Predicted effects of mutations in a 65-residue minibinder against a UspA domain-containing protein

The target is a UspA domain-containing protein from Pteriomorphia.

Target sequence: MAAQEKTRVCLIAVDGSKHSNYAVDWFIKYVHRPNDRTILITCVDHTTAFAYGNVSMVPGNPDAITLAYKHEEKKAKDVLHKLEEEVLKHGVVAETLKVAGEAGEVIVRKAVEYEADMIVTGCRGLGQIRRTMMGSVSDYIIHHAHVPVLICRHE

Starting binder sequence: QPLPPFKSIRDFVDYVLDNRAELPGEEDEDDDDIEMIRVAPSQILGDDAEEARNVSIFFRPRKAQ

Predicted structure:
């Protein structure tokens, strides 16, 4: 009888891609335990929205920057809401966290803040998973996280 | 050091969590001096373990005592 099982804090990085969606599904199916605290985190990097407003075919327009910013915020909310509903179908009540900033840094910082026991992320199916062939976000997380990083490749 | 045999990815993950260091304070920022361990769970659970086929686990081990 595992009456003394510790509550794990599991931080799952998501961005709405099929790769992160697969990682969520994989975690739920093969790793999740009923007492886990599952946190779905997505990051909103407004530097891209700001750069788009300045380098678009339209001259730099404050209203265009604001609209792009709000669009990115809405996309992040929609990603989290959809995945929260998906995991709930499997009996998992997830917390969601939307944070502005560069994804790798944000994810590592929030892992420390929430005392995460693990970070879960998806990866593109580019063959064998290696540190030097990882995306920049995953590479940052692997090199800076103080907890295990579970990387799940779709394919 | 050889890893114990595991029956599932879930059990292997539990082992990793239980045997990682509570990282002693802030680790040295020089990652070249602290080995990042990459484990492909298929090497431990067997090539036929579908749950482990496309997964890698990266962690910093506790220093040997």
């Amino acid at each position: 009888m595992a009456a003394q099982e510790k509550t794990r804090v599991c931080l799952i990085a998501v961005d709405g891609s099929k790769h992160s969606n697969y990682a969520v599904d994989w975690f739920i199916k093969y790793v999740h335990r009923p007492n886990d605290r599952t946190i779905l985190i997505t990051c909103v990097d407004h530097t891209t929205a700001f750069a788009y407003g300045n380098v678009s075919m339209v001259p730099g327009n404050p209203d265009a920057i604001t609209l792009a910013y709000k669009h990115e915020e809405k996309k992040a909310k929609d990603v989290l809401h959809k995945l929260e509903e998906e995991v709930l179908k499997h009996g998992v009540v997830a917390e969601t966290l939307k944070v502005a900033g560069e994804a790798g840094e944000v994810i590592v910082r929030k892992a420390v803040e929430y005392e995460a026991d693990m970070i879960v992320t998806g990866c593109r199916g580019l063959g064998q998973i290696r540190r030097t062939m990882m995306g920049s976000v995953s590479d940052y997380i692997i090199h800076h996280a103080h907890v295990p990083v579970l990387i799940c490749r779709h394919e | 050091q050889p890893l114990p045999p595991f029956k599932s990815i879930r059990d292997f993950v539990d082992y990793v969590l239980d045997n990682r260091a509570e990282l002693p304070g802030e680790e040295d920022e020089d990652d070249d001096d602290i080995e990042m361990i990459r484990v492909a769970p298929s090497q431990i659970l067997g090539d036929d373990a579908e749950e482990a086929r496309n997964v890698s686990i990266f962690f910093r081990p506790r220093k040997a005592q």

All structures and outcomes below were computed by a structure prediction model; no binding was measured in an assay.

1. The first variant carried glutamic acid in place of Val16, in the binder's helix 1. It scored below the working design, which at this point was the starting sequence. Val16 had rested against the target's Pro148, a loop residue, and Glu16 kept no lasting contact with the target. The likely reason is that a charged side chain is a poor substitute for a greasy one beside proline. A new backbone-to-backbone hydrogen bond between the binder's Arg10 and the target's Tyr30 did not make up the difference. Val16 stayed.

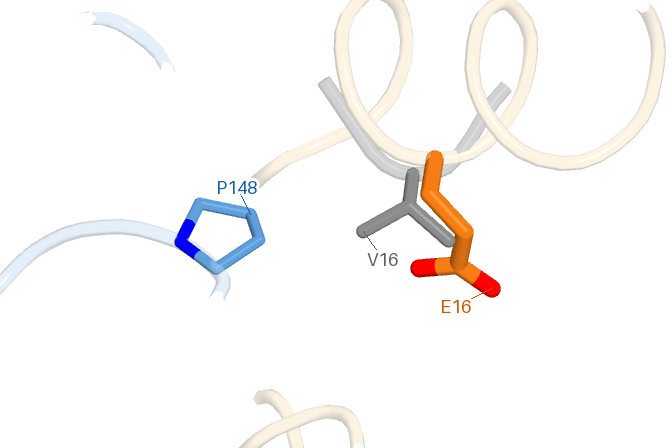
Glutamic acid in place of the binder's Val16, near the target's Pro148 (old side chain gray, new one orange, target residues blue). In every panel, a dashed line is a polar contact in that particular model; the text goes by what most predictions agree on, which may be fewer bonds.

2. Next came methionine in place of Ser56, in the binder's strand 2. This mutation was predicted to be neutral. Ser56 paired with the target's Ile151 through a backbone-to-backbone hydrogen bond, and Met56 kept that bond while its longer side chain reached the target's Met133. Elsewhere, the binder's Asn54 lost its contact with the side chain of the target's Arg153. The new contact between two nonpolar side chains may have been offset by changes of that kind. The working design kept Ser56.

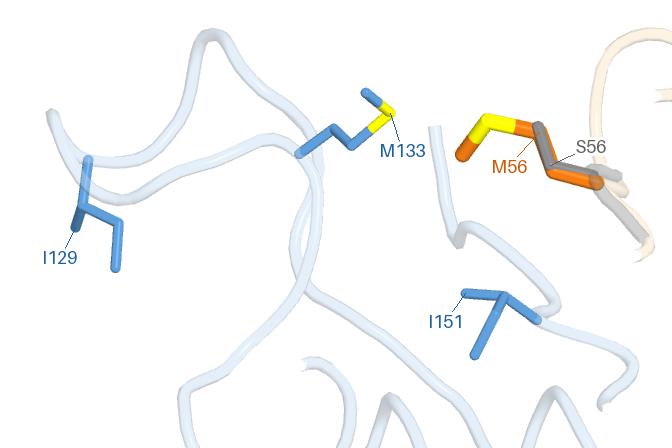
Methionine in place of the binder's Ser56, with the target's Ile129, Met133 and Ile151.

3. The third variant had phenylalanine in place of Leu17, one helix position after Val16. It was predicted to bind more weakly than the working design. Leu17 had sat against Asp117, Met118 and Pro148 of the target. The model did not settle on a reliable placement for the variant, so its new contacts cannot be read. Phenylalanine is also hydrophobic, so lost greasiness is an unlikely cause; its larger, flat ring may simply have suited the space less well. Leu17 was retained.

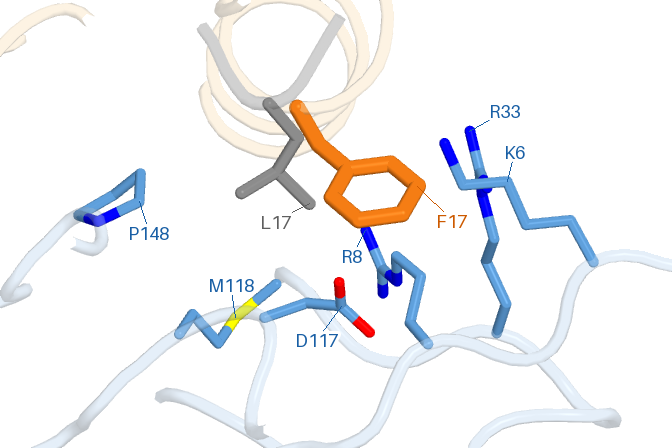
Phenylalanine in place of the binder's Leu17, with target residues including Asp117, Met118 and Pro148.

4. Tyrosine was then tried in place of Arg38, in a binder loop. The variant scored level with the working design. Arg38 had no lasting contact with the target, and Tyr38 only grazed the target's Ile129. There were small exchanges elsewhere: the binder's Asp48 came to rest on the target's Tyr30, while Glu51 lost a backbone hydrogen bond to Trp26. A position with so little contact probably has little influence, whatever side chain it carries. Arg38 remained.

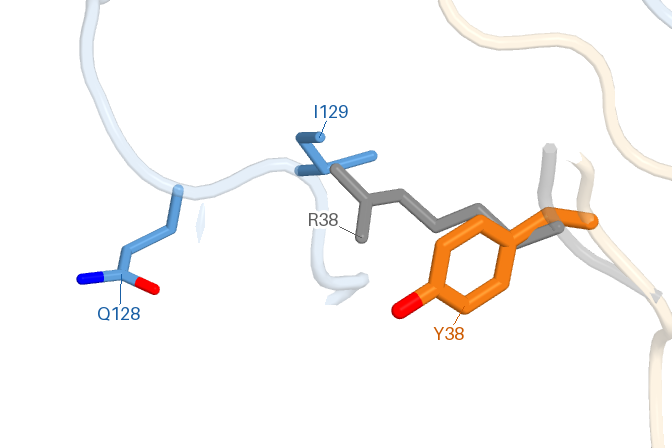
Tyrosine in place of the binder's Arg38, with the target's Gln128 and Ile129.

5. The next variant combined two neighbouring mutations in strand 2: tyrosine in place of Phe58 and isoleucine in place of Phe59. Together they were expected to make neither a stronger nor a weaker binder. Tyr58 held the old contacts with the target's Ile142 and Ile151, kept the backbone pairing with Val149, and added contact with Met134. Ile59, by contrast, lost Phe59's contact with Pro148. A gain at one position may have balanced a loss at the other, but the pair was tested only together. Neither mutation was carried forward.

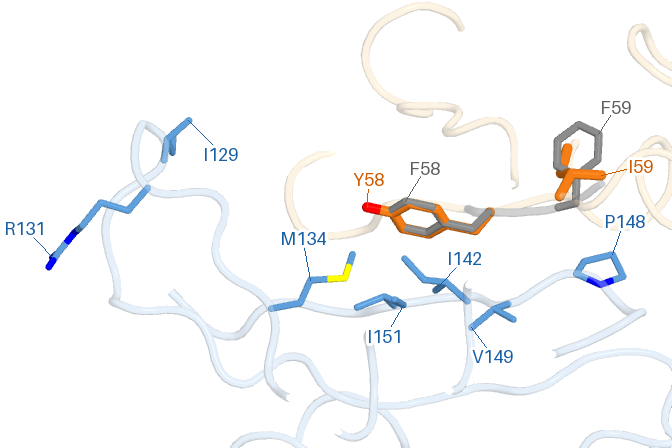
Tyrosine in place of Phe58 and isoleucine in place of Phe59 on the binder, with target residues including Met134, Ile142, Pro148 and Ile151.

6. Methionine in place of Leu23, in the loop after helix 1, was predicted to be neutral. Leu23 had leaned on the target's His146, and Met23 made no lasting contact at all. Losing the contact without a predicted penalty suggests that it contributed little. Both side chains are nonpolar, so the chemical change was mild in any case. Leu23 stayed in the working design.

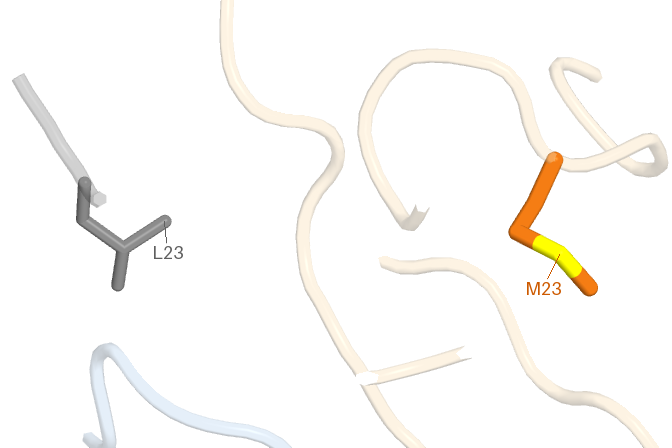
Methionine in place of the binder's Leu23, with the old binder laid onto the new pose and no target residue close enough to be drawn.

7. This variant had glutamic acid in place of Asp31, in a loop of the binder. Its score matched that of the working design. Neither side chain held a steady contact with the target, and both carry the same negative charge, differing only by a slightly longer chain. A change this conservative at a position without contacts would be expected to matter little. Asp31 was kept.

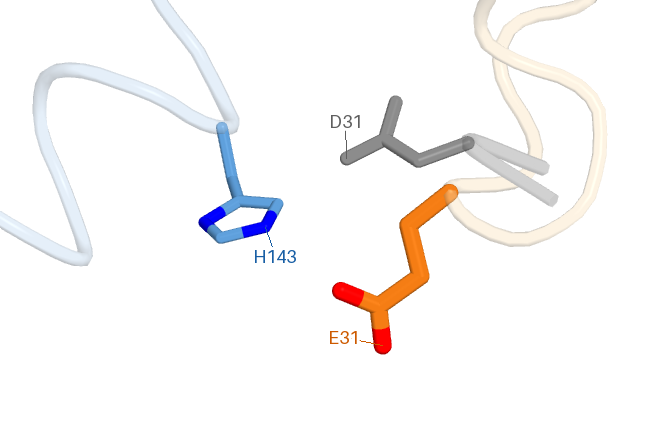
Glutamic acid in place of the binder's Asp31, near the target's His143.

8. Alanine replaced Glu51, in the binder's helix 2. The variant scored far above the working design and became the new one. The listed contacts at this position did not change: both residues lay against the target's Tyr30 and made a backbone hydrogen bond to Trp26. Contacts therefore do not explain the size of the gain. One inference is that a small, uncharged side chain suits the space beside these two aromatic residues better than a longer, charged one. Elsewhere, Arg10 gained a backbone pairing with Tyr30 and Asp48 gained contact with it, while Val16 lost Pro148.

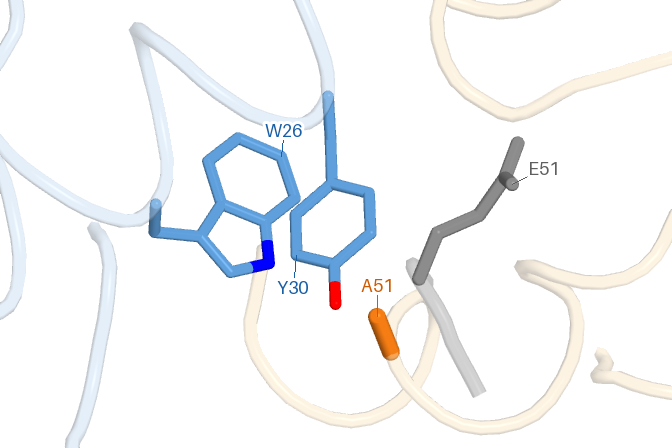
Alanine in place of the binder's Glu51, beside the target's Trp26 and Tyr30.

9. With Ala51 now in place, a double variant put arginine in place of Asp14 in helix 1 and phenylalanine in place of Asn54 in helix 2. It was predicted to bind much more weakly. Asp14 had formed salt bridges with the target's Arg8 and Arg33; Arg14 found Glu5 instead, but lay close to the like charge of Arg33. Asn54 had hydrogen-bonded to Tyr22 and, through its side chain, to the backbone of Arg153. Phe54 lost both bonds, keeping only the backbone pairing with Arg153 and touching Glu155. Repulsion between charges and lost polar contacts are both plausible causes, and the test does not separate them. Both mutations were dropped.

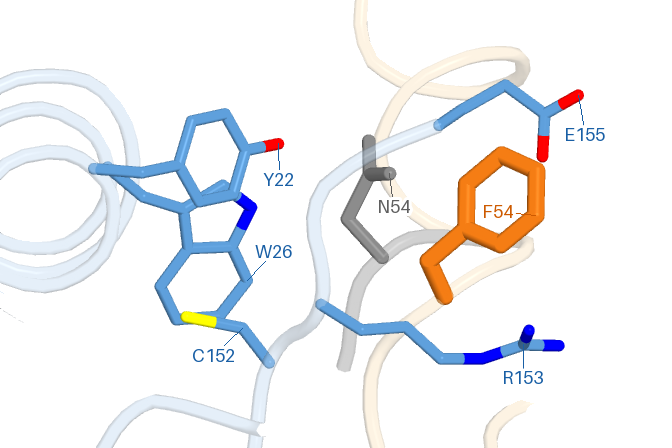
Phenylalanine in place of the binder's Asn54, with target residues including Tyr22, Trp26, Arg153 and Glu155.

10. Another pair followed: tyrosine in place of Ile34, in a loop, and leucine in place of Ala51. The variant scored below the working design. Tyr34 touched the same target residues as Ile34 had, Ile142 and His143. Leu51 still lay against Tyr30 but lost the backbone hydrogen bond to Trp26, and Asn54 lost its contact with Tyr22. The contacts point towards position 51, where a bulkier side chain may have crowded the site, but this pair alone cannot prove it. Ile34 and Ala51 remained.

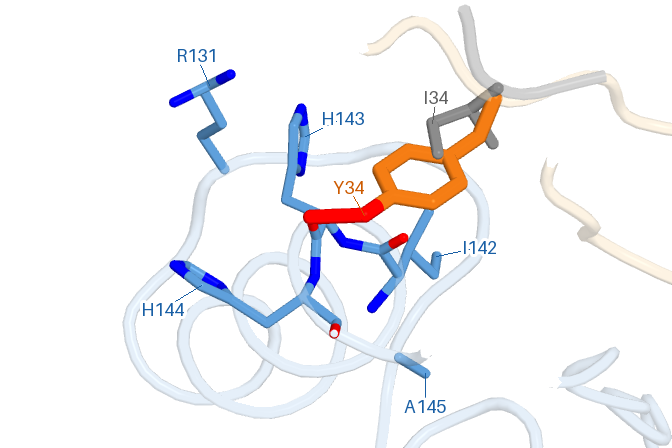
Tyrosine in place of the binder's Ile34, with target residues including Ile142 and His143.

11. Histidine in place of Arg20, in the loop that follows helix 1, was predicted to be neutral. In the working design of that moment, Arg20 rested on the target's Pro148, and His20 did the same. With the one listed contact preserved, an unchanged score is unsurprising. The result suggests that a full positive charge was not needed here in that design. Arg20 was kept.

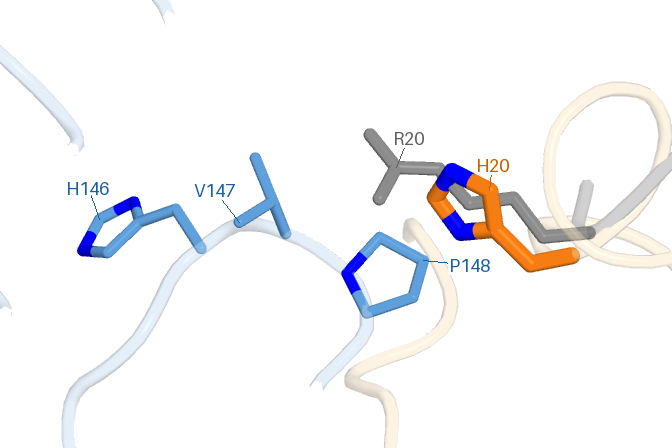
Histidine in place of the binder's Arg20, with the target's His146, Val147 and Pro148.

12. The next variant carried tyrosine in place of Asp14 and glutamine in place of Arg38. Together the mutations were predicted to leave binding about the same. Tyr14 gave up the salt bridges to Arg8 and Arg33 but lay against both residues and Met118, and it hydrogen-bonded to the target's Asp36. The binder's Asp18 also picked up a salt bridge with Arg8. Gln38 removed a positive charge from near the target's Arg153, which it touched only lightly. New contacts may have replaced the lost charge pairing, so Asp14 looks useful rather than indispensable. The working design did not change.

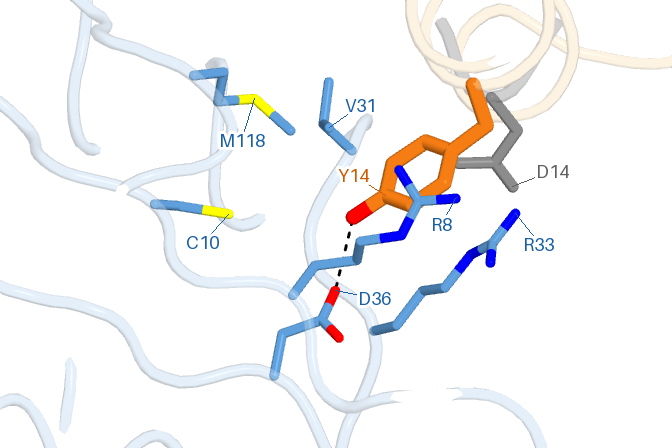
Tyrosine in place of the binder's Asp14, with target residues including Arg8, Arg33, Asp36 and Met118.

13. Two helix 2 mutations were combined here: phenylalanine in place of Ala51 and tyrosine in place of Arg53. The variant was expected to be a much weaker binder. Phe51 lost the backbone hydrogen bond to Trp26 and the contact with Tyr30, keeping only a light touch on Trp26. Tyr53, like Arg53 before it, made only marginal contact with Arg153. The binder's Val13 also lost Leu150, and Asn54 lost Tyr22. Too much bulk at position 51 is a reasonable inference, although Tyr53 was never tested alone. Both original residues stayed.

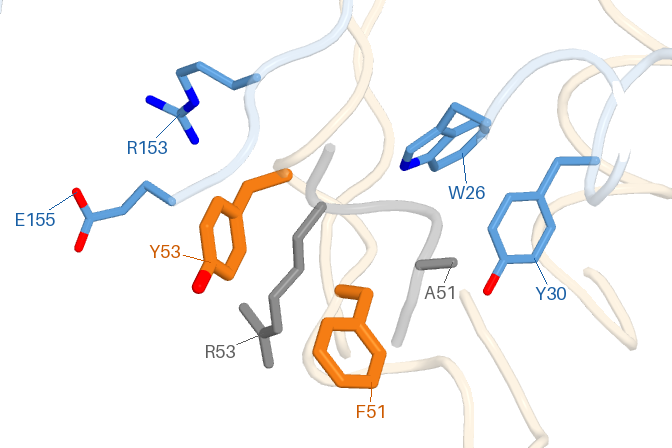
Phenylalanine in place of Ala51 and tyrosine in place of Arg53 on the binder, with the target's Trp26, Tyr30, Arg153 and Glu155.

14. Phenylalanine was placed at two sites, in place of Ile44 in a loop and in place of Ser56 in strand 2. The pair was predicted to impair binding severely. Position 44 had no lasting target contact before or after. Phe56 kept the backbone pairing with Ile151 and added contact with Ile129, yet Asn54 lost Tyr22 and its side-chain bond to the Arg153 backbone, and Val55 lost Leu150. A large ring at position 56 may have disturbed its neighbours, whereas the slimmer methionine had been tolerated there in the earlier design. The mutations were not separated, and neither was adopted.

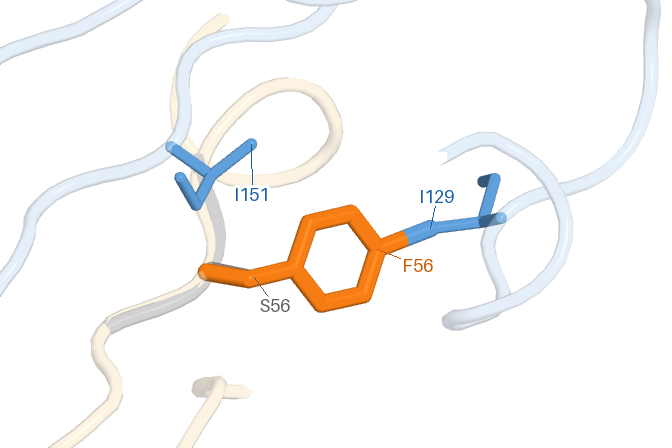
Phenylalanine in place of the binder's Ser56, with the target's Ile129 and Ile151.

15. Leucine in place of Ala51 was now tested by itself, and it scored below the working design. Leu51 kept its contact with Tyr30 but lost the backbone hydrogen bond to Trp26, as it had when paired with Tyr34. The single mutation was thus enough to lower the prediction. Leucine is uncharged, so its size is the likelier problem. Ala51 held its place.

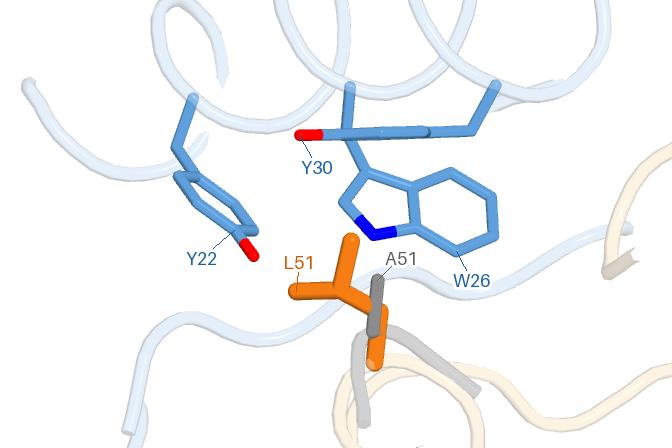
Leucine in place of the binder's Ala51, with the target's Tyr22, Trp26 and Tyr30.

16. Aspartic acid in place of Val55, in strand 2, was predicted to be strongly deleterious. Val55 had sat against the target's Trp26 and Leu150. Asp55 lost both and formed a salt bridge with Arg153 instead, while the whole binder shifted on the target. Swapping a nonpolar side chain for a charged one among nonpolar neighbours probably cost more than the new salt bridge returned. Val55 was retained.

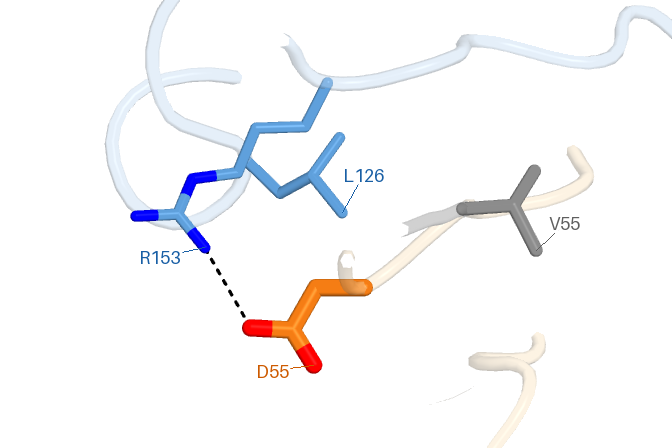
Aspartic acid in place of the binder's Val55, with the old binder laid onto the new pose and the target's Leu126 and Arg153.

17. The last variant paired glutamine in place of Arg10, in helix 1, with tyrosine in place of Phe58, in strand 2. It scored above the working design, and both mutations were carried forward. Arg10 had bonded to the backbone of Lys29, Val31 and His32 and paired with Tyr30; Gln10 lost those bonds and kept only its contacts with Val31 and Arg33. Tyr58 kept Phe58's contacts and added Met134. Arg20 also regained a salt bridge with Asp117, and Val16 regained Pro148. Removing a positive charge from beside Arg33 may have helped, but the gain cannot be assigned to either mutation.

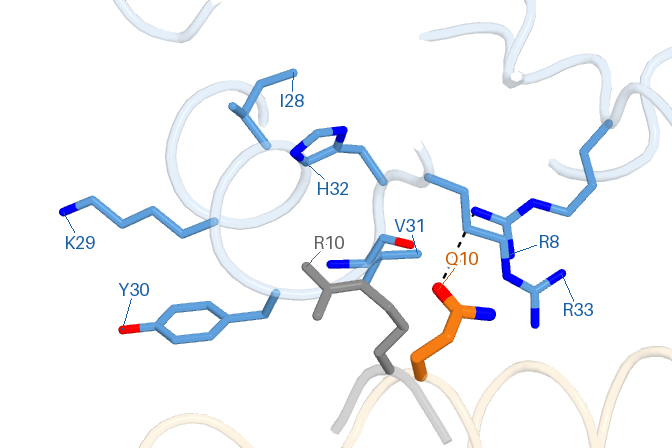
Glutamine in place of the binder's Arg10, with target residues including Tyr30, Val31, His32 and Arg33.

The overall best design was this last variant, carrying Gln10, Ala51 and Tyr58. It was predicted to be a far stronger binder than the starting sequence.

Final binder sequence: QPLPPFKSIQDFVDYVLDNRAELPGEEDEDDDDIEMIRVAPSQILGDDAEAARNVSIYFRPRKAQ

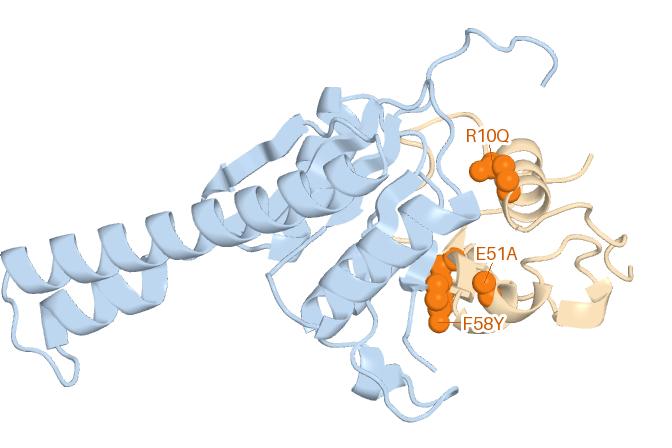
The whole final complex, with the target pale blue, the binder pale orange, and the side chains that differ from the start shown as orange spheres.

What this target wants from a binder, as far as the predictions go, is a mostly nonpolar surface with a few well-placed polar groups. Position 51 gave the clearest lesson. The predictions favored small, uncharged alanine beside the target's Trp26 and Tyr30; glutamic acid and leucine both scored lower, and phenylalanine did too, though alongside another mutation. On helix 1, they favored valine at 16 and leucine at 17, facing Pro148 and Met118. On strand 2, they favored valine at 55 against Trp26 and Leu150, and a charge there was costly.

Near the target's Arg8 and Arg33, an acidic residue at position 14 made sense, and tyrosine appeared tolerable. Arginine there is best avoided, with the caution that it was tested only beside the Asn54 mutation. Asparagine at 54 seems worth keeping for its hydrogen bonds to Tyr22 and the Arg153 backbone, under the same caution. Glutamine at 10 and tyrosine at 58 were favored as a pair, with their separate shares unknown. At 56, serine and methionine were equally acceptable in the starting design, while phenylalanine came with a large predicted loss in a double variant. Positions 23, 31 and 38 seemed to matter little for the changes tried.